Client: The target is a bacterial antibiotic biosynthesis monooxygenase, with this sequence: MYGLIAKLTAVPNKREELIKILEEGTKNMPGCRSYILAKDAADENVVWVTEIWDRAESHDASLSLATVKDSVARAKPLIAGFEKVAVTNPVGGVGFPSAS
The starting binder is an antibody Fv, heavy chain then light chain: VH: QVQLVQSGSEVKKPGASVKVSCKASGYTFTDYLISWVRQAPGQGLEWMGWINPSDGKTKYGNNLQGRVTVTTDTSTATAYMEVRSLTSDDTAVYYCARQKPGLFEDKNQVWGQGTLVTVSS VL: DVVMTQSPLSLPVTLGQPASISCRSSQSSLNLDGLAYVNWFQQRPGQSPRRLIYKDSDRASGVPDRFSGSGSGTTFTLKISRVEAEDVGIYYCMQRSEDTLTFGQGTKVEIK

Folding the sequences together gives this model.
């Protein structure tokens, strides 16, 4: 499995709109096992994104999806910063997504 | 006032090395990357690499063939860029520039004044 | 590796008239994992480069509103709505990502 942990910083007062765009754009991505958006508890502009994919190729293929491209285009003006914090190999845990 | 002040021009022979300094002031040095860009006479801008002073992490441009090393001294808020094994193709103005880590944008980008390095026999 | 291709490479202009420079990226920058933005720089003769546009279309501090940036996907444009004498110089596009910067070849703007 292929995992990503990213930190997005929204333009002031745009975090909620950014989350909404990302939620809509990521609903139907082949090979995506988990895509979790979380508000940072201390910084009102920060969103954490935690992704789990069956394999890296599925993640790369998602970049060509029309819905993902549209969502990224709408999201870009709302983003003040982006950091890929970690690339991981997810192995298990409570709530770990099963193969379907 | 945010400033990047570079060392003076240099004349070098082929095969030598050159080390250019970039002294930062007016901001917290470890909060920003220092990026290095060069420009040969009559040519465009070429990105050489960057360094993150907070952790020493670097990235280099693909066309430099490992001859470039960037470093910092956080106690003096100074970045350095060294080019080894100089040839006449390395004659250029070398710039340092402040860059936010990640994709955070800075409305007031800051460049050093440039350092001319001339490589001649 | 990303390649940024500018067109034209030389642009003679008439004072008071509009001018347009295009830049094409070899790779799309529209995904969140590989998010990248296009910047535009002006370099006047004998000076350090100066950023005009960042985040594809946002003007940097102190940049006149006659400069505008637009584009998406792989194609980006810098426009000068009304050229002034001080606009002479070389203009560069640059794609910025978290890890790398890639400049275009430059477009020399000069008065006819």
């Amino acid at each position: 499995m292929y995992g990503l942990i990213a930190k997005l910083t929204a333009v002031p007062n745009k975090r909620e709109e950014l989350i909404k765009i990302l939620e809509e754009g990521t609903k139907n991505m082949p090979g995506c096992r988990s895509y979790i958006l979380a508000k940072d508890a201390a910084d009102e502009n920060v969103v954490w994104v935690t992704e789990i994919w069956d394999r890296a190729e599925s993640h790369d293929a998602s970049l060509s999806l029309a819905t993902v491209k549209d969502s990224v285009a709408r999201a870009k003006p709302l983003i003040a910063g982006f950091e890929k914090v970690a690339v991981t190999n997810p192995v298990g845990g409570v709530g770990f997504p099963s193969a379907s | 006032q945010v400033q990047l002040v570079q060392s003076g021009s240099e004349v070098k022979k082929p095969g030598a090395s050159v080390k250019v300094s970039c002294k930062a002031s007016g901001y917290t040095f470890t909060d920003y990357l220092i990026s290095w860009v060069r420009q040969a006479p009559g040519q465009g801008l070429e990105w050489m690499g960057w360094i993150n002073p907070s952790d020493g992490k670097t990235k280099y441009g693909n066309n430099l063939q490992g001859r470039v090393t960037v470093t910092t001294d956080t106690s003096t808020a100074t970045a350095y860029m060294e080019v080894r094994s100089l040839t006449s193709d390395d004659t250029a103005v070398y710039y340092c520039a402040r860059q936010k880590p990640g994709l955070f944008e800075d409305k007031n980008q800051v460049w050093g004044q440039g350092t001319l390095v001339t490589v001649s026999s | 590796d990303v390649v940024m291709t500018q067109s034209p490479l030389s642009l003679p202009v008439t004072l008071g008239q509009p001018a347009s420079i295009s830049c094409r990226s070899s790779q799309s920058s529209l995904n969140l994992d590989g998010l990248a933005y296009v910047n535009w720089f002006q370099q006047r003769p004998g000076q350090s480069p100066r950023r005009l546009i960042y985040k594809d279309s946002d003007r940097a501090s102190g940049v006149p509103d006659r400069f505008s940036g637009s584009g998406s996907g792989t194609t980006f444009t810098l426009k000068i709505s009304r050229v002034e004498a001080e606009d002479v110089g070389i203009y560069y596009c640059m794609q910025r990502s978290e890890d790398t910067l890639t400049f275009g070849q430059g477009t020399k703007v000069e008065i006819k």
Where on the target does the binder sit?

Consultant: The predicted site combines a helical face (T26, H59, L63, V68, K69, V72, A73, K76, P77), strand residues (L4, Y35, E51 and A80 to K84) and loop residues V11, M29 and I79. It is largely hydrophobic, with charged residues around it. Numbers run sequentially along each chain. Every structure and every binding outcome here is computed; nothing has been measured. The starting design's own pose is too uncertain to read contacts from.

Client: Start with light-chain L35G, in CDR-L1. Does it improve complementarity at the interface with the target?

Consultant: No, binding is predicted to worsen. Neither the parent nor the variant has a pose clear enough to show contacts, so the structures don't explain it. Glycine does remove a hydrophobic side chain, which may matter. The parent keeps L35.

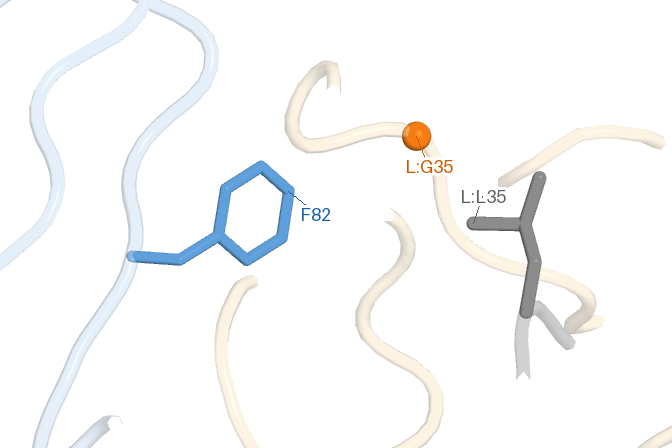
Light-chain L35G near target F82, with the old side chain gray, the new one orange and the target's residues blue. Only one of the repeated predictions is pictured each time, with dashes for its possible hydrogen bonds; a bond that most other predictions lack is treated as absent in the text.

Client: Next, light-chain Y37F, also in CDR-L1. Pick the right word for this variant's binding: stronger or weaker?

Consultant: Stronger, by prediction. Y37 has no readable contacts in the parent, while F37 lies against the target's K76. The mutation keeps the aromatic ring and drops a polar hydroxyl, which may suit a contact with the lysine's carbon chain. F37 is carried forward.

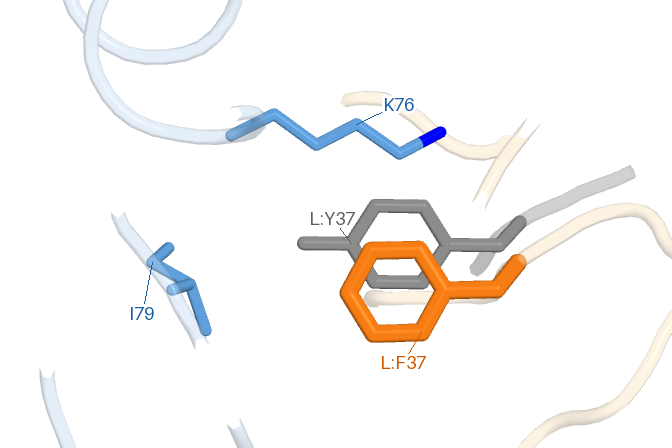
Light-chain Y37F, with target residues K76 and I79.

Client: Identify the impact of heavy-chain L103T, in CDR-H3, on the binding strength of this binder.

Consultant: Predicted binding strength decreases. In the parent, L103 packs against the target's F82 and pairs with it backbone to backbone. The variant's pose is too unclear to show what T103 does. Threonine is smaller and more polar, so lost hydrophobic contact is a plausible cause. The parent keeps L103.

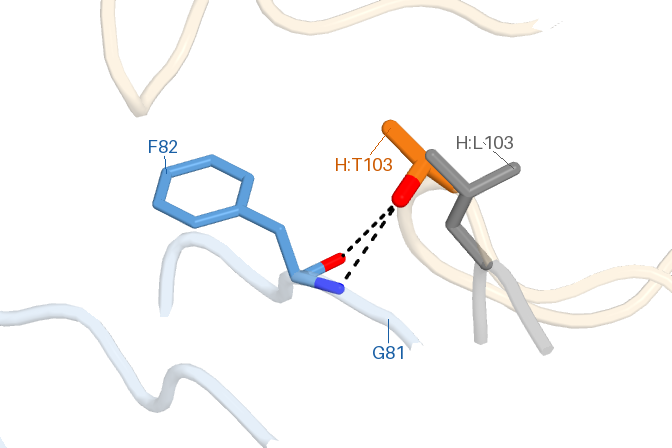
Heavy-chain L103T, with target residues G81 and F82.

Client: What happens to binding of the target when the binder carries light-chain K55F, in CDR-L2?

Consultant: Binding probably deteriorates. The K55 side chain hydrogen-bonds to the backbone of the target's I79. F55 can't replace that bond and rests on A80 instead. A hydrogen bond from light-chain S29 to K76 also disappears. Hydrophobic contact apparently doesn't repay the lost polar ones. K55 stays.

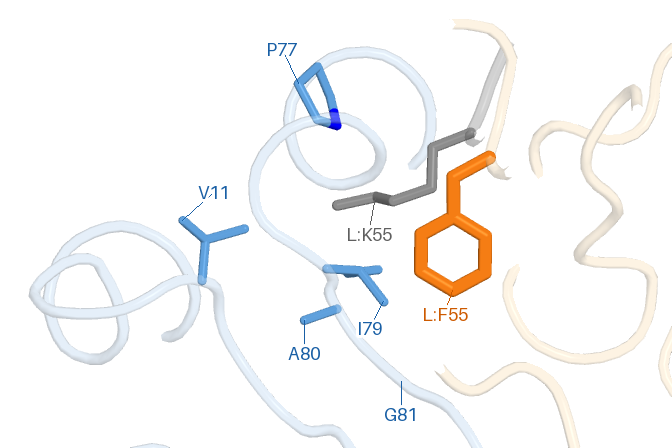
Light-chain K55F, with target residues V11, P77, I79, A80 and G81.

Client: Please excuse the basic question, but what do light-chain L32G, F37I and E98D together do to affinity for the target?

Consultant: They reduce it, by prediction. In the parent, L32 makes only light contact with L22, Y35, V72, I79 and F82, F37 packs on K76, and the E98 side chain, in CDR-L3, hydrogen-bonds to the backbone of K84. The variant has no reliable pose, so none of these can be followed. Each mutation shortens or removes a side chain, which may cost contact, but the blame can't be divided. All three are dropped.

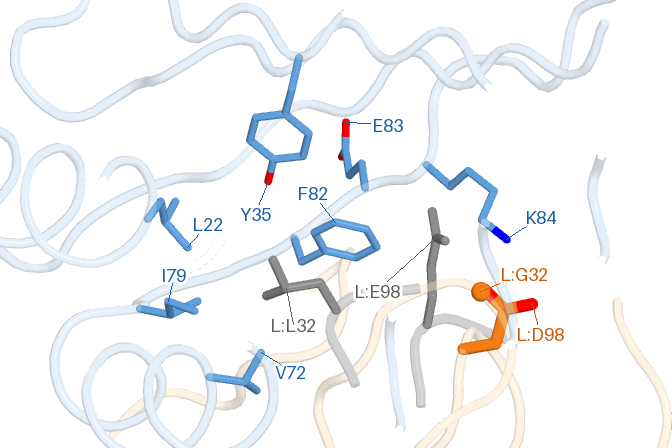
Light-chain L32G and E98D, the variant laid onto the earlier design's pose, with target residues L22, Y35, V72, I79, F82, E83 and K84.

Client: Does heavy-chain G102Y, in CDR-H3, improve complementarity at the interface with the target?

Consultant: No, binding is predicted to worsen, and by a wide margin. G102 only grazes the target's F82 and E83, and the variant's pose can't be trusted for contacts. The likeliest reason is size: tyrosine puts a large side chain where there was none, close to the target. G102 stays.

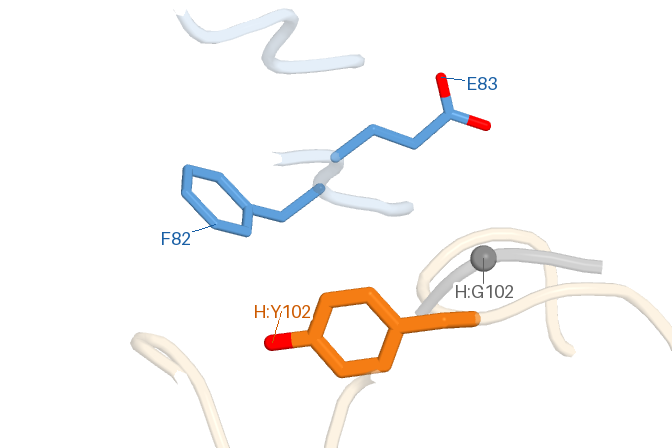
Heavy-chain G102Y, the variant laid onto the earlier design's pose, with target residues F82 and E83.

Client: Now a pair in CDR-L1, light-chain L30D with N31L. Is this variant's binding stronger or weaker?

Consultant: Stronger, by prediction. L30 packs on the target's A73 and N31 on L63. Afterwards D30 lightly touches V72, and L31 lightly touches L63 and V72. Those contacts look thinner, not better, so they don't explain the gain. An acid near the target's lysines could help through charge, but the pair isn't separated here. Both mutations join the parent.

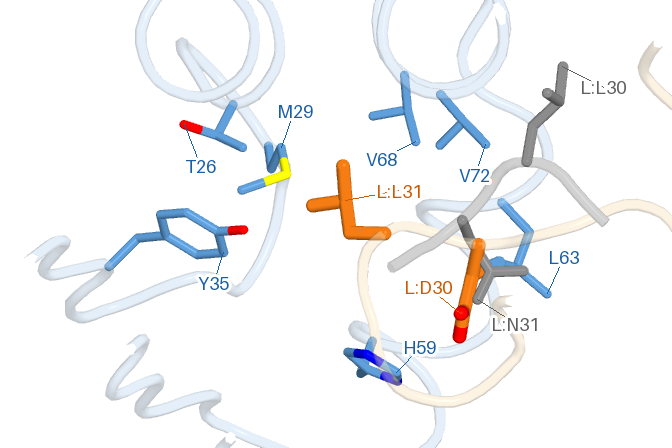
Light-chain N31L and L30D, the old binder laid onto the new pose, with target residues T26, M29, Y35, H59, L63, V68 and V72.

Client: Identify the impact of heavy-chain N52K and L103T with light-chain L35I on binding strength.

Consultant: Predicted binding strength increases, by a large step. N52, in CDR-H2, has no steady contact, and K52 comes lightly against the target's E83, an opposite charge. L103 gives up its F82 contacts, while the T103 side chain hydrogen-bonds to the backbone of A80. L35 touches K76, I79 and F82; I35 keeps only K76. Neighboring heavy-chain F104 also shifts, leaving T9 to pack on I79 and F82 and pairing with A80 through the backbone. That resettled loop may be what helps. L103T alone was predicted weaker in an earlier parent, so its value seems to depend on context. All three are carried forward, with no single one credited.

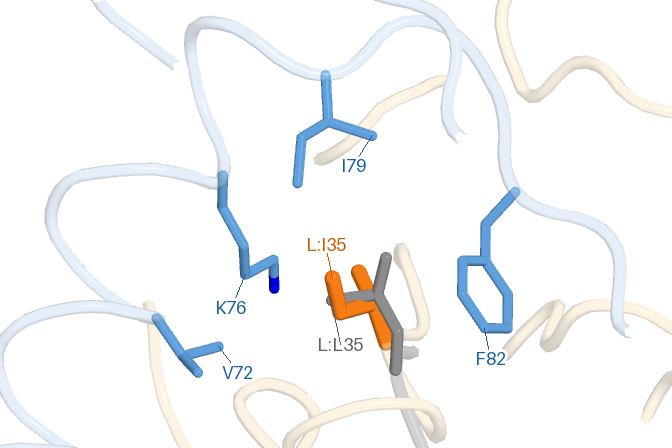
Light-chain L35I, with target residues V72, K76, I79 and F82.

Client: What happens to binding of the target when light-chain D30L and L31N put the earlier residues back?

Consultant: Binding probably deteriorates, and sharply. In this parent D30 forms a salt bridge with the target's K76; L30 can only pack on it. Position 31 packs on L63 either way. The heavy chain moves too: T103 switches its hydrogen bonding from A80 to F82, and F104 loses I79 and its backbone bond to A80. Losing the opposite charge facing K76 is a reasonable explanation, though the two mutations came together. D30 and L31 stay.

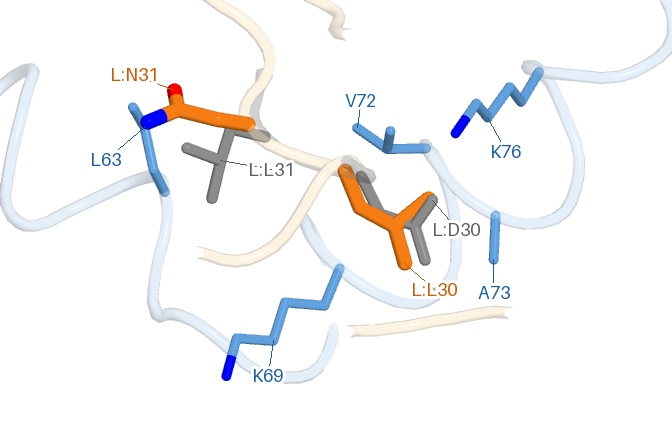
Light-chain D30L and L31N, with target residues L63, K69, V72, A73 and K76.

Client: Please excuse another basic question, but what does light-chain G34N, in CDR-L1, do to affinity for the target?

Consultant: Raises it, by prediction. G34 has no steady contact, whereas N34 hydrogen-bonds to the target's K84. Light-chain I35 loses its contact with K76, yet the change still comes out ahead. A polar side chain that can reach K84 probably accounts for the gain. N34 joins the parent.

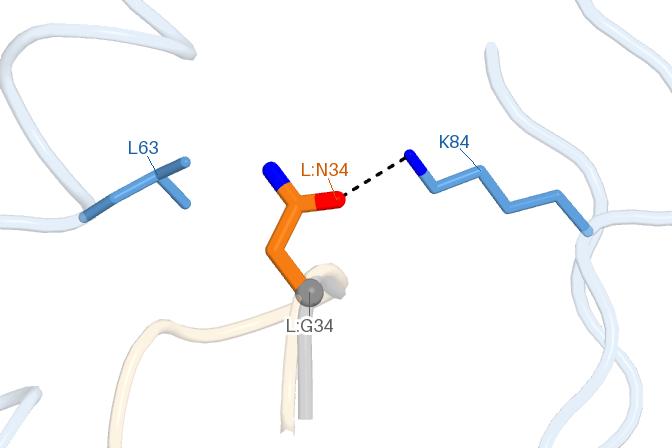
Light-chain G34N, with target residues L63 and K84.

Client: Do heavy-chain F104I and light-chain L32I, made together, improve complementarity at the interface?

Consultant: No, binding is predicted to worsen greatly. F104 packs on the target's I79, G81 and F82 and pairs with A80 through the backbone; I104 keeps only G81. At light-chain 32, isoleucine exchanges M29 for L22 and still packs on V68 and V72. Heavy-chain E105 loses A80, and light-chain D30 loses V72 and A73. The smaller, non-aromatic side chain at 104 probably fills less of the site, though L32I isn't cleared. Both are dropped.

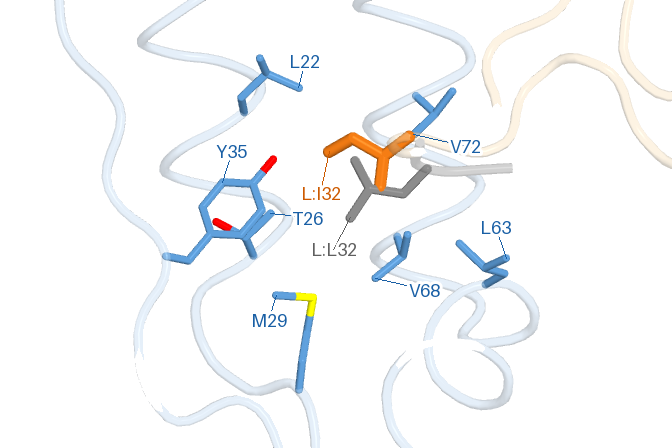
Light-chain L32I, with target residues L22, T26, M29, Y35, L63, V68 and V72.

Client: Take heavy-chain F104L with light-chain D30Q and L32N. Stronger or weaker?

Consultant: Much weaker, by prediction. L104 touches T9, A80 and G81 but loses I79, F82 and the backbone bond to A80. Q30 has no steady contact, so the salt bridge with K76 goes, along with packing on V72 and A73. N32 only brushes L63, where L32 packs on M29, V68 and V72. Light-chain S29 also loses its hydrogen bonds to K76. Lost charge and lost hydrophobic contact both fit, and the trio can't be untangled. The parent is unchanged.

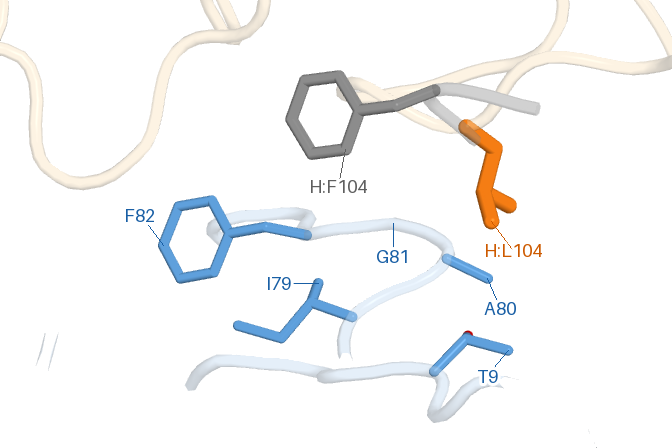
Heavy-chain F104L, with target residues T9, I79, A80, G81 and F82.

Client: Identify the impact of heavy-chain K52A with light-chain D33Y and F37E on binding strength.

Consultant: Predicted binding strength decreases, by a large amount. In the parent, K52 lightly touches E83 and F37 packs on K76. D33 packs on L4 and F82, and hydrogen-bonds to H59 with its side chain and to K84 with its backbone, despite sitting near the like-charged E51. The variant has no dependable pose. Replacing the small, acidic D33 with bulky tyrosine may be disruptive, but the other two mutations could contribute. None is kept.

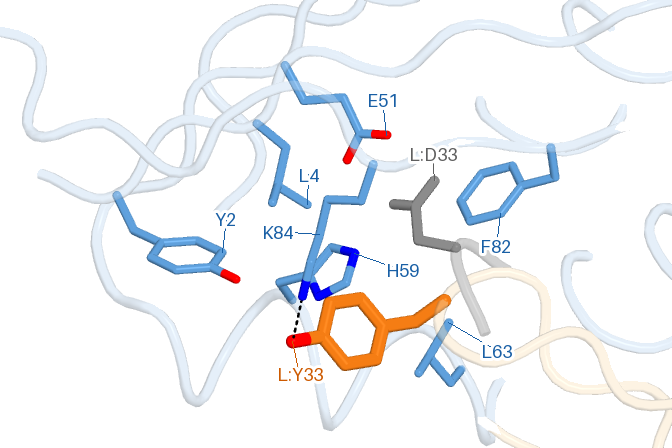
Light-chain D33Y, with target residues Y2, L4, E51, H59, L63, F82 and K84.

Client: What happens to binding of the target with light-chain S28P, S29A and D30G?

Consultant: Binding probably deteriorates, again by a wide margin. S28 barely meets K69, and P28 has no steady contact. S29 hydrogen-bonds to K76 through both backbone and side chain; A29 just grazes V72. D30 loses its salt bridge with K76, and G30 makes only light contact with L63 and V72. Nearby, N34 also loses its bond to K84. Fewer polar and charged contacts with the lysines is the likely theme, with the shares unknown. The parent keeps all three original residues.

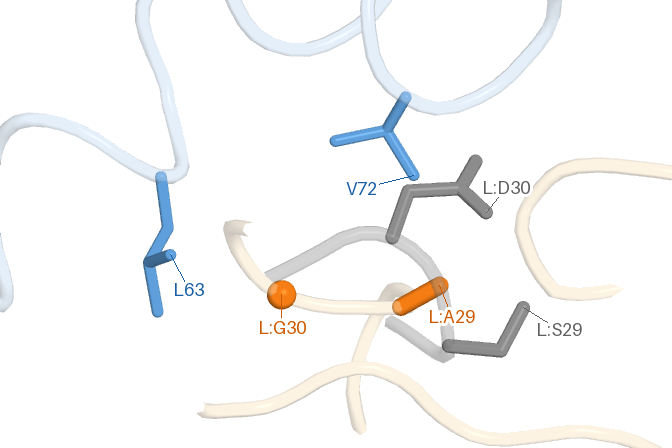
Light-chain D30G and S29A, the old binder laid onto the new pose, with target residues L63 and V72.

Client: And what does light-chain F37Y do to affinity for the target?

Consultant: Reduces it, by prediction. Both F37 and Y37 pack on K76, so the direct contact doesn't explain the drop. On the heavy chain, T103 moves its hydrogen bonding from A80 to F82, and F104 loses F82 and its backbone bond to A80. The added hydroxyl may be unwelcome here, in line with the earlier gain from Y37F. F37 stays.

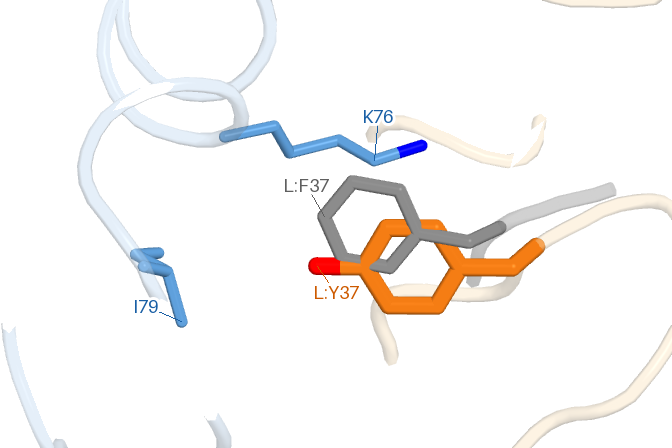
Light-chain F37Y, with target residues K76 and I79.

Client: Which design leads, then?

Consultant: The G34N variant, predicted to bind far more strongly than the start. It carries heavy-chain N52K and L103T, and light-chain L30D, N31L, G34N, L35I and Y37F: VH: QVQLVQSGSEVKKPGASVKVSCKASGYTFTDYLISWVRQAPGQGLEWMGWIKPSDGKTKYGNNLQGRVTVTTDTSTATAYMEVRSLTSDDTAVYYCARQKPGTFEDKNQVWGQGTLVTVSS VL: DVVMTQSPLSLPVTLGQPASISCRSSQSSDLLDNIAFVNWFQQRPGQSPRRLIYKDSDRASGVPDRFSGSGSGTTFTLKISRVEAEDVGIYYCMQRSEDTLTFGQGTKVEIK

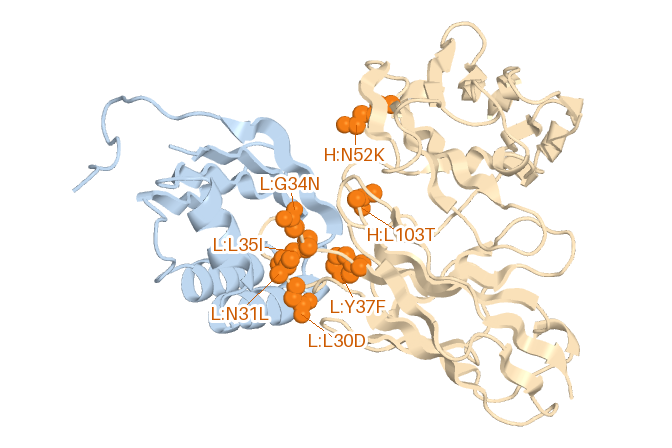
The whole final complex, target pale blue and binder pale orange, with the side chains that differ from the start as orange spheres.

Client: What does this target want from a binder?

Consultant: The predictions favor an interface carried by CDR-L1 and CDR-H3. Facing K76, they favor an acid at light-chain 30 and a hydrogen-bonding serine at 29, though every test of either came in company. Phenylalanine at light-chain 37 has the clearest support: it beats tyrosine in two different parents. Asparagine at 34, reaching K84, was also tested alone and favored.

For the hydrophobic surface, the models favor leucine at light-chain 31 and 32 and a hydrophobic residue at 35, where glycine alone looks worse. At heavy-chain 104 they favor a large aromatic: isoleucine and leucine both appear in much weaker variants, though never alone. Threonine at 103 looks useful only in the later setting.

What to avoid, by the same predictions, is bulk at heavy-chain 102, loss of the lysine at light-chain 55, and, less certainly, replacing light-chain D33 or trimming E98.